# Nanobody recognition of an Escherichia coli ProQ/FINO family protein

Target, the ProQ/FINO family protein: HEQAPIPVGVDVYDFFFFPGERRHTGPSPVRWVGRFVKGTFPRQPHWTHEFTHNCVEKVKSLFPHLRAESGGFLPLKIGITNDFAAFLTEHPETELTLDEWSCAISCITTRQVYLLRTAVAGIPRYGLDGLPAGQVSECDAQNARRWLAVREKQKLKMKTMQEQTASTEKIER

Starting nanobody, the binder, numbered sequentially along its chain: QVQLVESGGGLVQVGGSLRLSCVVSGSNLIISRRGWYRQAPGKRREMVADISSDGRTDYAGSVKGRFTISRDNAKKTSYLQMNNVKPEDTGVYYCRLSFLRSYWGQGTQVTVSS

Co-folded model of the target and the binder:
């Protein structure tokens, strides 16, 4: 809770997913019928911006087959983190931990390009091996469109703040 | 799509050398394990050599000191260097890529002649 702010949109995404929370122990997907009124951030305290950047770069380097030629990640299989956890038990030599994977995936799936890719129902999802494994549901596509709208609103808010700051600096001259 | 293609098989004299190559087409599964297996007619496919994503190797006892497995991730290729070959090395050699499941090549024949 005392951690640095995470990128825009990640807080809201984490609001609907709390793997390892006491009330929701285990990796089961929790239906998003309840919302946190106070909007707490359930991410791990050590997932700083620098740590997250390093984790994302590691996943990019180890999983080039999950990236599109145009850049960014392909839509990922629901449950891909469980597949990675199982992979680690069979490949203990892997130089990527479940914590690092989870950190990277949390960031990757909230990026603009990823949200755009998952905003259309029926688009294929890809498993850990890069083979098709399911599709983007209408529910998930609607959720992605909602996050895109939130991101656009926040982008406009930041642009307005920058313009006000520039005007203030000009006046102070 | 992940597909494996072996090459480099053929006829080799006892005591000679041969290098097998296995190229992956499609996804470059860097964190995979790569291996070589062999099978004589009517017998089980048996492990010959294996190499992990971090480069650790393992060999069947019958080939230790004679065969070397290596990999080149940039070329999506694994290699089996076969030195001092023996008649019992004759068989069809298959490359394997292990990730969440095994992917197998079509096999390449190696025949050791006197």
């Amino acid at each position: 809770h005392e951690q640095a702010p995470i990128p825009v949109g990640v807080d809201v995404y984490d609001f609907f997913f709390f793997p390892g929370e006491r009330r929701h122990t285990g990796p089961s997907p929790v239906r998003w019928v309840g919302r946190f009124v106070k909007g707490t951030f359930p991410r791990q305290p050590h997932w700083t911006h620098e740590f997250t950047h390093n984790c994302v770069e590691k996943v990019k380097s180890l999983f080039p087959h999950l990236r599109a030629e145009s850049g960014g990640f392909l839509p990922l299989k629901i449950g891909i983190t469980n597949d990675f956890a199982a992979f680690l038990t069979e490949h203990p030599e892997t130089e990527l931990t479940l914590d690092e994977w989870s950190c990277a995936i949390s960031c990757i799936t909230t990026r603009q390009v990823y949200l755009l890719r998952t905003a259309v129902a029926g688009i294929p999802r890809y498993g850990l091996d890069g083979l098709p494994a399911g599709q983007v549901s209408e529910c998930d596509a609607q959720n992605a469109r909602r996050w895109l709208a939130v991101r656009e609103k926040q982008k406009l808010k930041m642009k307005t703040m920058q313009e006000q700051t520039a005007s203030t600096e000009k006046i102070e001259r | 799509q992940v597909q494996l293609v072996e090459s480099g098989g053929g006829l080799v004299q006892v005591g000679g050398s041969l290098r097998l190559s296995c190229v992956v087409s499609g996804s470059n599964l860097i964190i995979s394990r790569r291996g070589w297996y062999r099978q004589a007619p009517g017998k089980r496919r048996e492990m010959v050599a294996d190499i992990s994503s971090d480069g650790r190797t393992d060999y069947a006892g019958s080939v230790k000191g004679r065969f070397t497995i290596s990999r080149d991730n940039a070329k999506k290729t694994s290699y089996l260097q076969m030195n001092n070959v023996k008649p019992e090395d004759t068989g069809v050699y298959y490359c394997r890529l292990s990730f969440l499941r095994s992917y197998w090549g079509q096999g390449t024949q190696v025949t050791v002649s006197s």

All structures and all gains or losses in binding were computed, and none was checked by experiment.

## Round 1: L100V/Y103R

L100V/Y103R made the nanobody less likely to bind, by the model. In CDR3, L100 had packed against target F87 and L128, while Y103 only grazed target D129 and L131. The variant could not be placed reliably. Valine may have been too short for the hydrophobic patch, but its effect could not be separated from that of the new arginine. The starting design remained the running best.

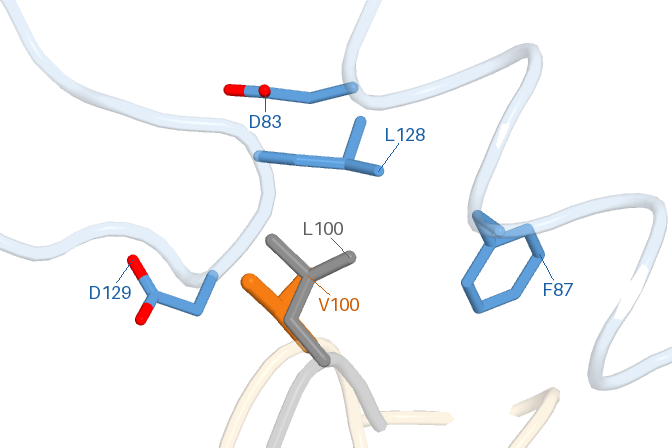
L100V near target D83, F87, L128 and D129, with the old side chain in gray, the new one in orange and the target's residues in blue. The close-ups each come from a single predicted structure, whose polar contacts are dashed; the description keeps to bonds found in a majority of the models.

## Round 2: I31Y/R56N

I31Y/R56N was expected to reduce affinity sharply and was dropped. I31 in CDR1 had rested against target L62, F63 and F87, and R56 in CDR2 had scarcely reached target E93. No dependable complex emerged. Tyrosine may have crowded the nonpolar site, although removing a positive charge near a glutamate could also have mattered.

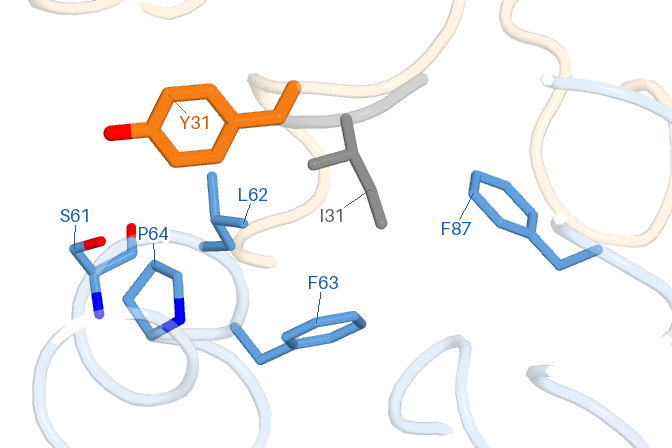
I31Y, with the variant laid onto the earlier design's pose, near target S61, L62, F63, P64 and F87.

## Round 3: N28R/S53E

With N28R/S53E, the model judged binding far less likely, and the running best stood. N28 in CDR1 had only brushed target P64 and H65, and S53 in CDR2 had brushed target E93. Such light contacts explained little, and the variant's position was uncertain. One possibility was repulsion between the new glutamate and target E93.

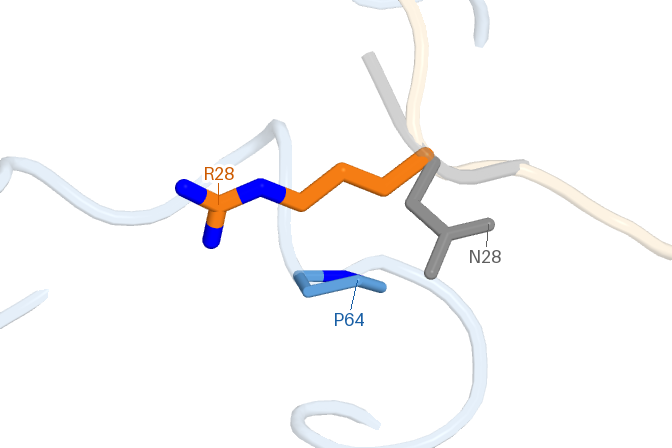
N28R beside target P64.

## Round 4: F99I/L100N

The CDR3 pair F99I/L100N was rejected with a large expected loss of affinity. F99 had packed against target F87, L128 and D129 and formed a backbone hydrogen bond to target H91. Its neighbor L100 shared the F87 and L128 surface. The variant had no trustworthy pose, plausibly because it gave up an aromatic ring and put a polar amide on a hydrophobic patch at the same time.

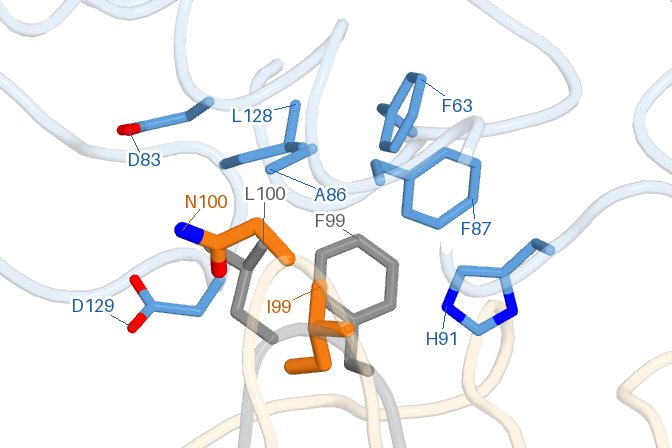
F99I/L100N among target F63, D83, A86, F87, H91, L128 and D129.

## Round 5: I31A

I31A was expected to enhance affinity and became the running best. Alanine kept the contacts with target L62 and F87 but no longer reached target F63, against which binder F99 now packed. This exchange suggested that isoleucine had been somewhat too bulky, and that trimming it let the CDR3 ring settle more fully into the site.

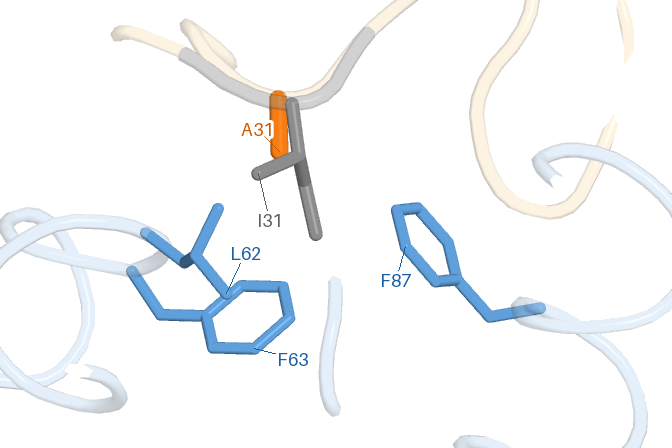
I31A against target L62, F63 and F87.

## Round 6: I30R/A31F

Binding became much less likely, by the model, with I30R/A31F, and neither edit was kept. I30 in CDR1 had lain on target P64, and A31 on target L62 and F87. The modelled complex was too uncertain to show new contacts. Phenylalanine probably overfilled the space that alanine had freed, though the charge at position 30 may have contributed.

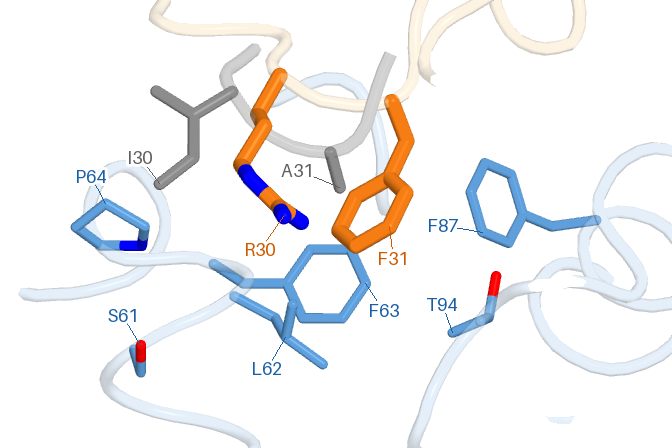
I30R/A31F near target S61, L62, F63, P64, F87 and T94.

## Round 7: I30Y/L100Y

I30Y/L100Y was expected to reduce affinity greatly and was set aside. Binder Y30 left target P64 and merely skimmed S61. Y100 retained the leucine's contacts with target D83, F87 and L128 and added A86 and D129, while binder S98 gained a backbone hydrogen bond to target H91. The broader CDR3 contact did not account for the loss. The larger ring there may have shifted the nanobody at the expense of CDR1, but neither edit was tested alone.

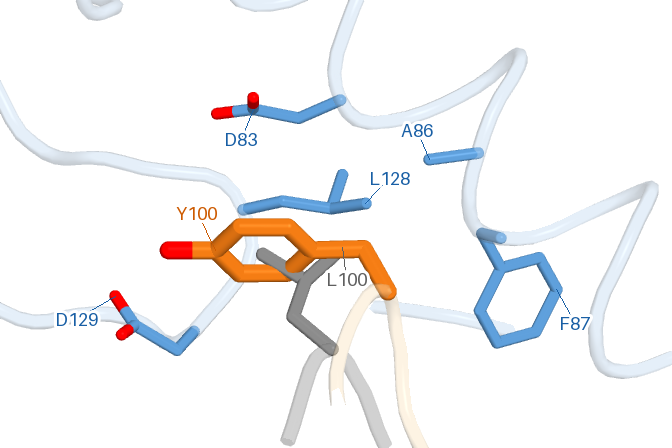
L100Y beside target D83, A86, F87, L128 and D129.

## Round 8: A31T/F99N

The model rated A31T/F99N far less likely to bind, so the running best was unchanged. A31 had touched target L62 and F87, and F99 had packed among target F63, F87, L128 and D129. The variant found no convincing placement. Both edits brought polar groups into a largely nonpolar region, where they would probably shed water without finding good hydrogen-bond partners.

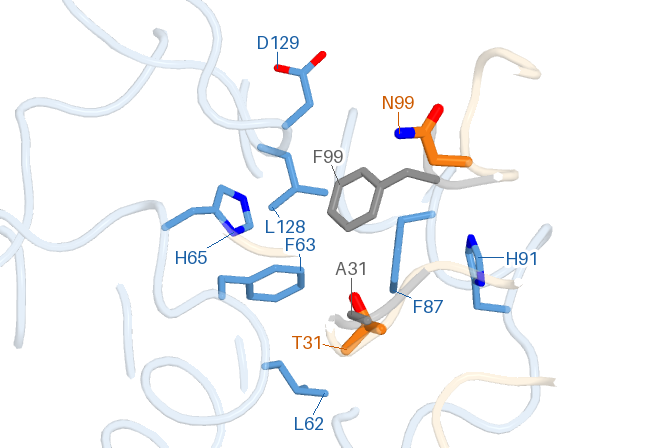
A31T/F99N, with the variant laid onto the earlier design's pose, near target L62, F63, H65, F87, H91, L128 and D129.

## Round 9: L29I/S98R

L29I/S98R lowered the expected affinity and was not adopted. In CDR1, L29 had packed against target H65 and D129, whereas I29 kept only D129. In CDR3, the faint contact of S98 with target H91 gave way to a salt bridge from R98 to target E90, and binder L100 picked up target A86. An exposed salt bridge often contributes little, and this one may not have repaid the lost packing on H65.

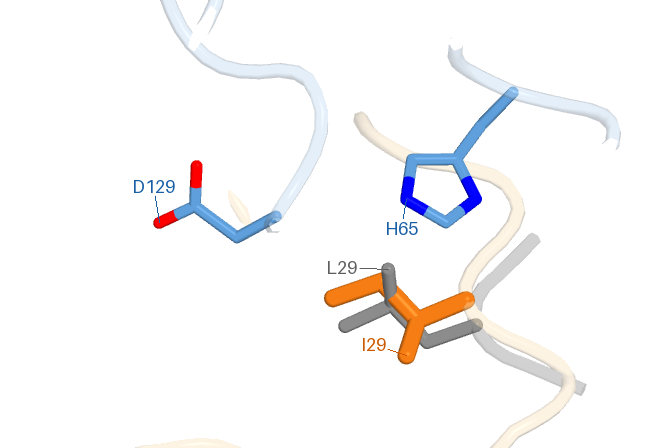
L29I next to target H65 and D129.

## Round 10: F99M

F99M alone was expected to reduce affinity steeply and was discarded. Methionine touched the same target residues, F63, F87, L128 and D129, and preserved the backbone hydrogen bond to target H91. Elsewhere, binder S27 lost a hydrogen bond to the backbone of target D129. These contacts hardly explained so large a change. A flexible chain presumably filled the aromatic surroundings less well than a flat, rigid ring.

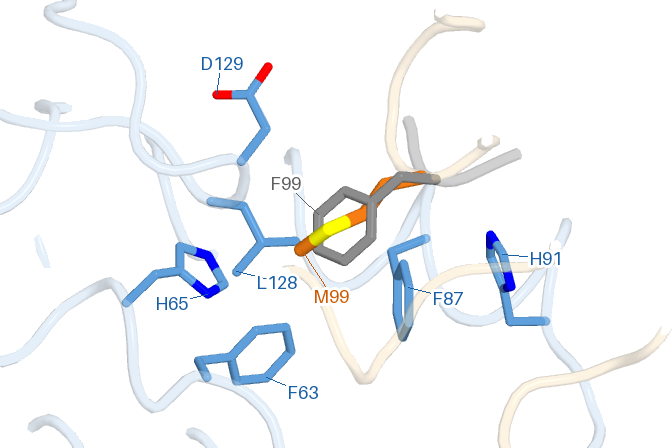
F99M among target F63, H65, F87, H91, L128 and D129.

## Round 11: F99V

F99V left the nanobody far less likely to bind, by the model, and phenylalanine stayed. The variant had no reliable binding geometry. Valine was hydrophobic but probably too short to span target F63, F87, L128 and D129 as the ring had. As with methionine, nonpolar character alone seemed insufficient.

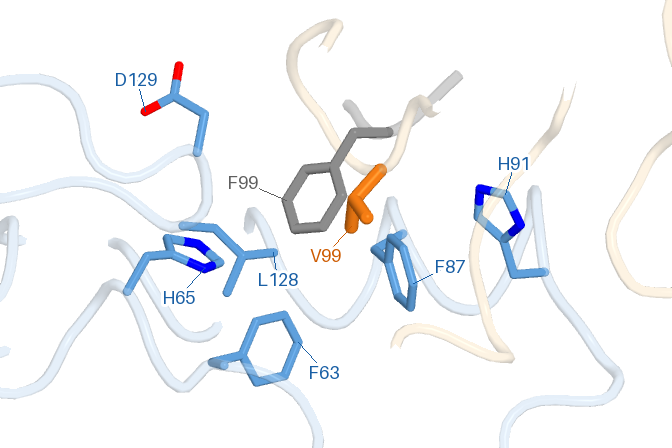
F99V near target F63, H65, F87, H91, L128 and D129.

## Round 12: R33T/F99H

A large drop in expected affinity followed R33T/F99H, which was not retained. R33 in CDR1 had packed on target H91 and formed a salt bridge with target E93. Threonine lacked both its reach and its charge, while histidine offered a smaller, more polar ring in place of F99. With no credible pose, the loss could not be divided between them.

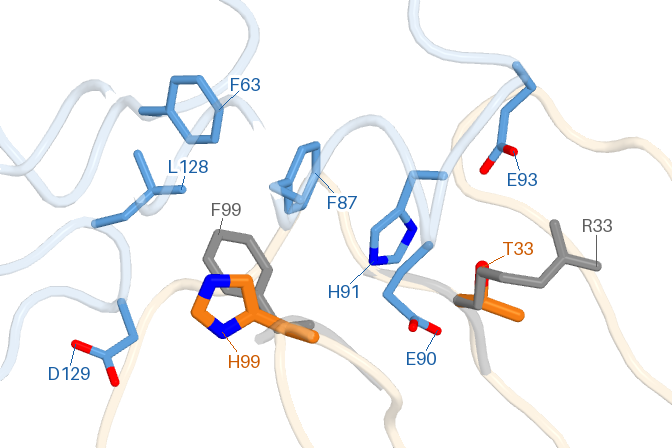
R33T/F99H, with the variant laid onto the earlier design's pose, near target F63, F87, E90, H91, E93, L128 and D129.

## Round 13: S53Y/D54N

S53Y/D54N made binding more likely, by the model, and joined I31A in the running best. Where S53 had scarcely met target E93, Y53 packed against target L62, E93 and T94 and hydrogen-bonded to the backbone of E95. D54 had pressed on target E93, whereas N54 only grazed E93 and E95. The tyrosine's added surface and the removal of a negative charge beside two glutamates were both plausible sources of the gain.

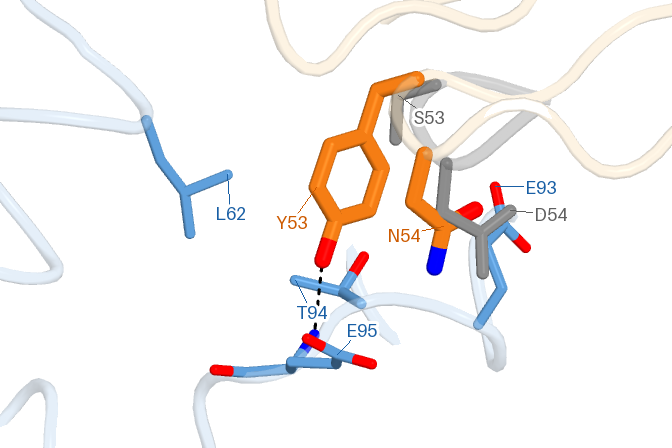
S53Y/D54N beside target L62, E93, T94 and E95.

## Round 14: R33Y

On its own, R33Y was expected to reduce affinity severely, so arginine was kept. In the running best, R33 hydrogen-bonded to the backbone of target E90, lay against H91 and formed the salt bridge with E93. The tyrosine variant could not be positioned with confidence. A neutral ring was apparently no substitute for a long, charged hydrogen-bond donor along this acidic stretch.

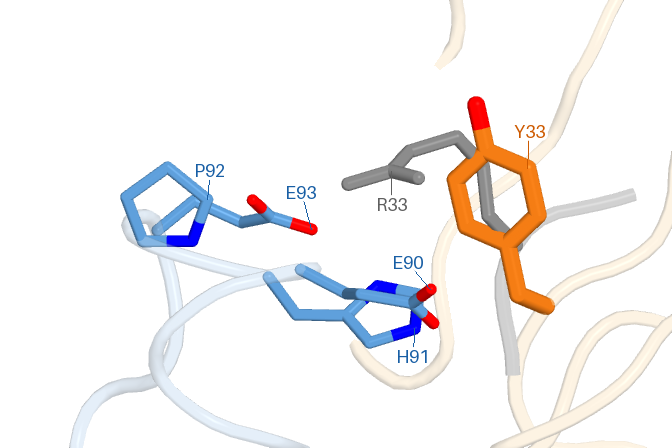
R33Y near target E90, H91, P92 and E93.

## Round 15: A31Y

By the model, A31Y was much less likely to bind, and it went no further. Alanine had fitted against target L62 and F87, but tyrosine yielded no dependable complex. This single edit supported the inference from rounds 2, 5 and 6 that the target left little room at binder position 31.

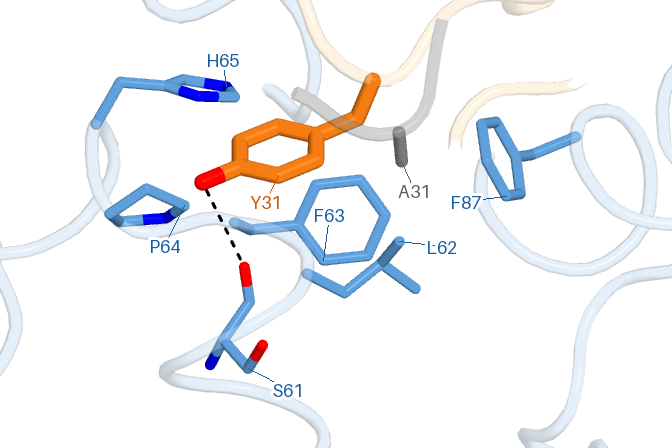
A31Y near target S61, L62, F63, P64, H65 and F87.

## Round 16: R33K/Y53R

R33K/Y53R was expected to reduce affinity and did not replace the running best. K33 only brushed target E90 and H91, losing the arginine's hydrogen bond and its salt bridge to target E93. R53 kept target L62 and hydrogen-bonded to S61, but gave up E93, T94 and E95. Binder N54 now packed on target E93. Positive charge alone seemed not to reproduce the arginine's interactions at position 33, although the loss of Y53 may have counted too.

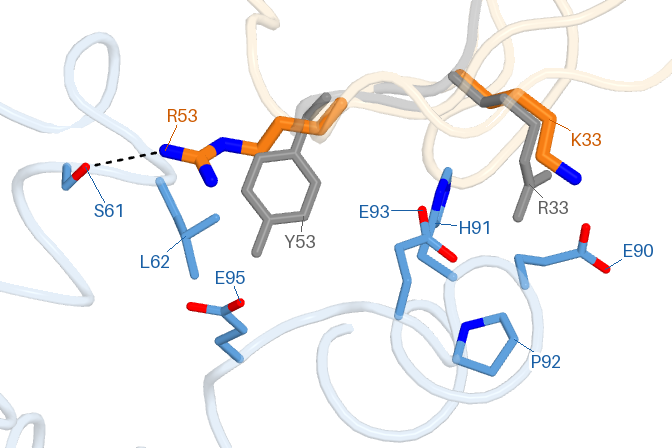
R33K/Y53R among target S61, L62, E90, H91, P92, E93 and E95.

## Round 17: S27L/I30Y

The CDR1 pair S27L/I30Y was expected to enhance affinity and was carried forward. L27 kept target H65 and added G130, giving up the serine's hydrogen bond to the backbone of target D129. Y30 kept target P64 and extended to L62, and binder F99 gained target H65. Meanwhile, binder L29, A31 and Y53 lost their packing on target D129, F87 and E93, respectively.

The new nonpolar packing apparently outweighed these losses, though neither edit could be credited alone. I30Y had also appeared in round 7, so the predicted loss there probably arose from L100Y or from that particular combination.

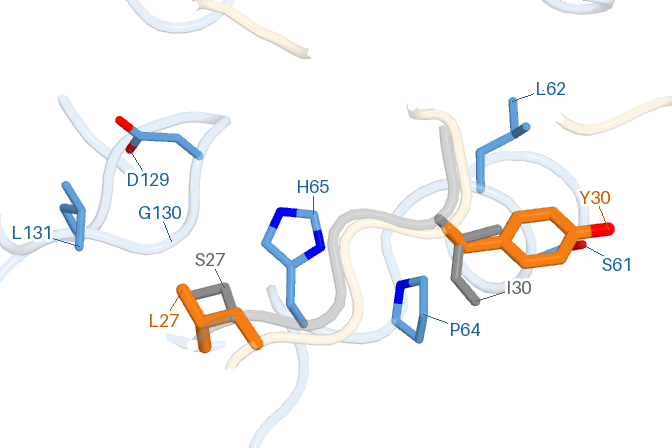
S27L/I30Y near target S61, L62, P64, H65, D129, G130 and L131.

## The resulting design and the target's preferences

The best design overall carried S27L/I30Y/I31A/S53Y/D54N. It was far more likely to bind than the starting nanobody, by the model, and its interface was predicted with confidence.

Final nanobody: QVQLVESGGGLVQVGGSLRLSCVVSGLNLYASRRGWYRQAPGKRREMVADISYNGRTDYAGSVKGRFTISRDNAKKTSYLQMNNVKPEDTGVYYCRLSFLRSYWGQGTQVTVSS

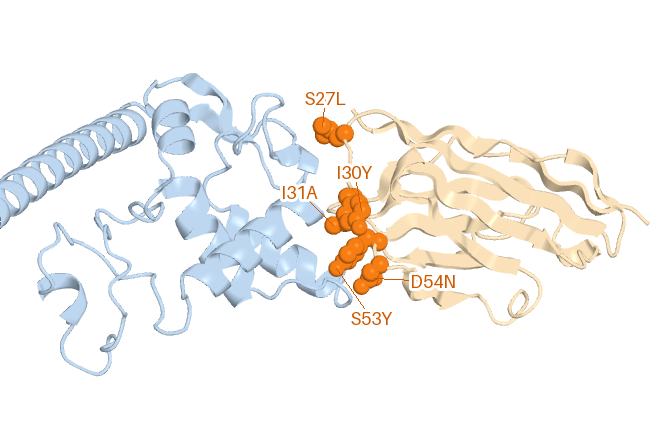
The whole final complex, with the target in pale blue, the binder in pale orange and the side chains that differ from the start as orange spheres.

The predictions favored a hydrophobic center supplied by CDR3. Binder F99 packed among target F63, H65, F87, L128 and D129, with a backbone hydrogen bond to H91, and every variant that replaced it had much lower expected affinity. Leucine was the preferred neighbor at position 100, against target F87, L128 and D129, although its alternatives were tried only in pairs.

In CDR1, the model favored a small side chain at position 31 and larger ones nearby, with L27 and L29 on target H65 and Y30 across target L62 and P64. Along the target's acidic stretch, it favored arginine at binder position 33 to pair with E93, tyrosine at 53 to cover L62 and T94, and a neutral asparagine at 54, which hydrogen-bonded to target E95 in the final complex.

The predictions argued against aromatic bulk at binder position 31, against aliphatic or polar replacements for F99, and against giving up R33. More tentatively, they disfavored acidic side chains at binder positions 53 and 54, which faced the target's glutamates.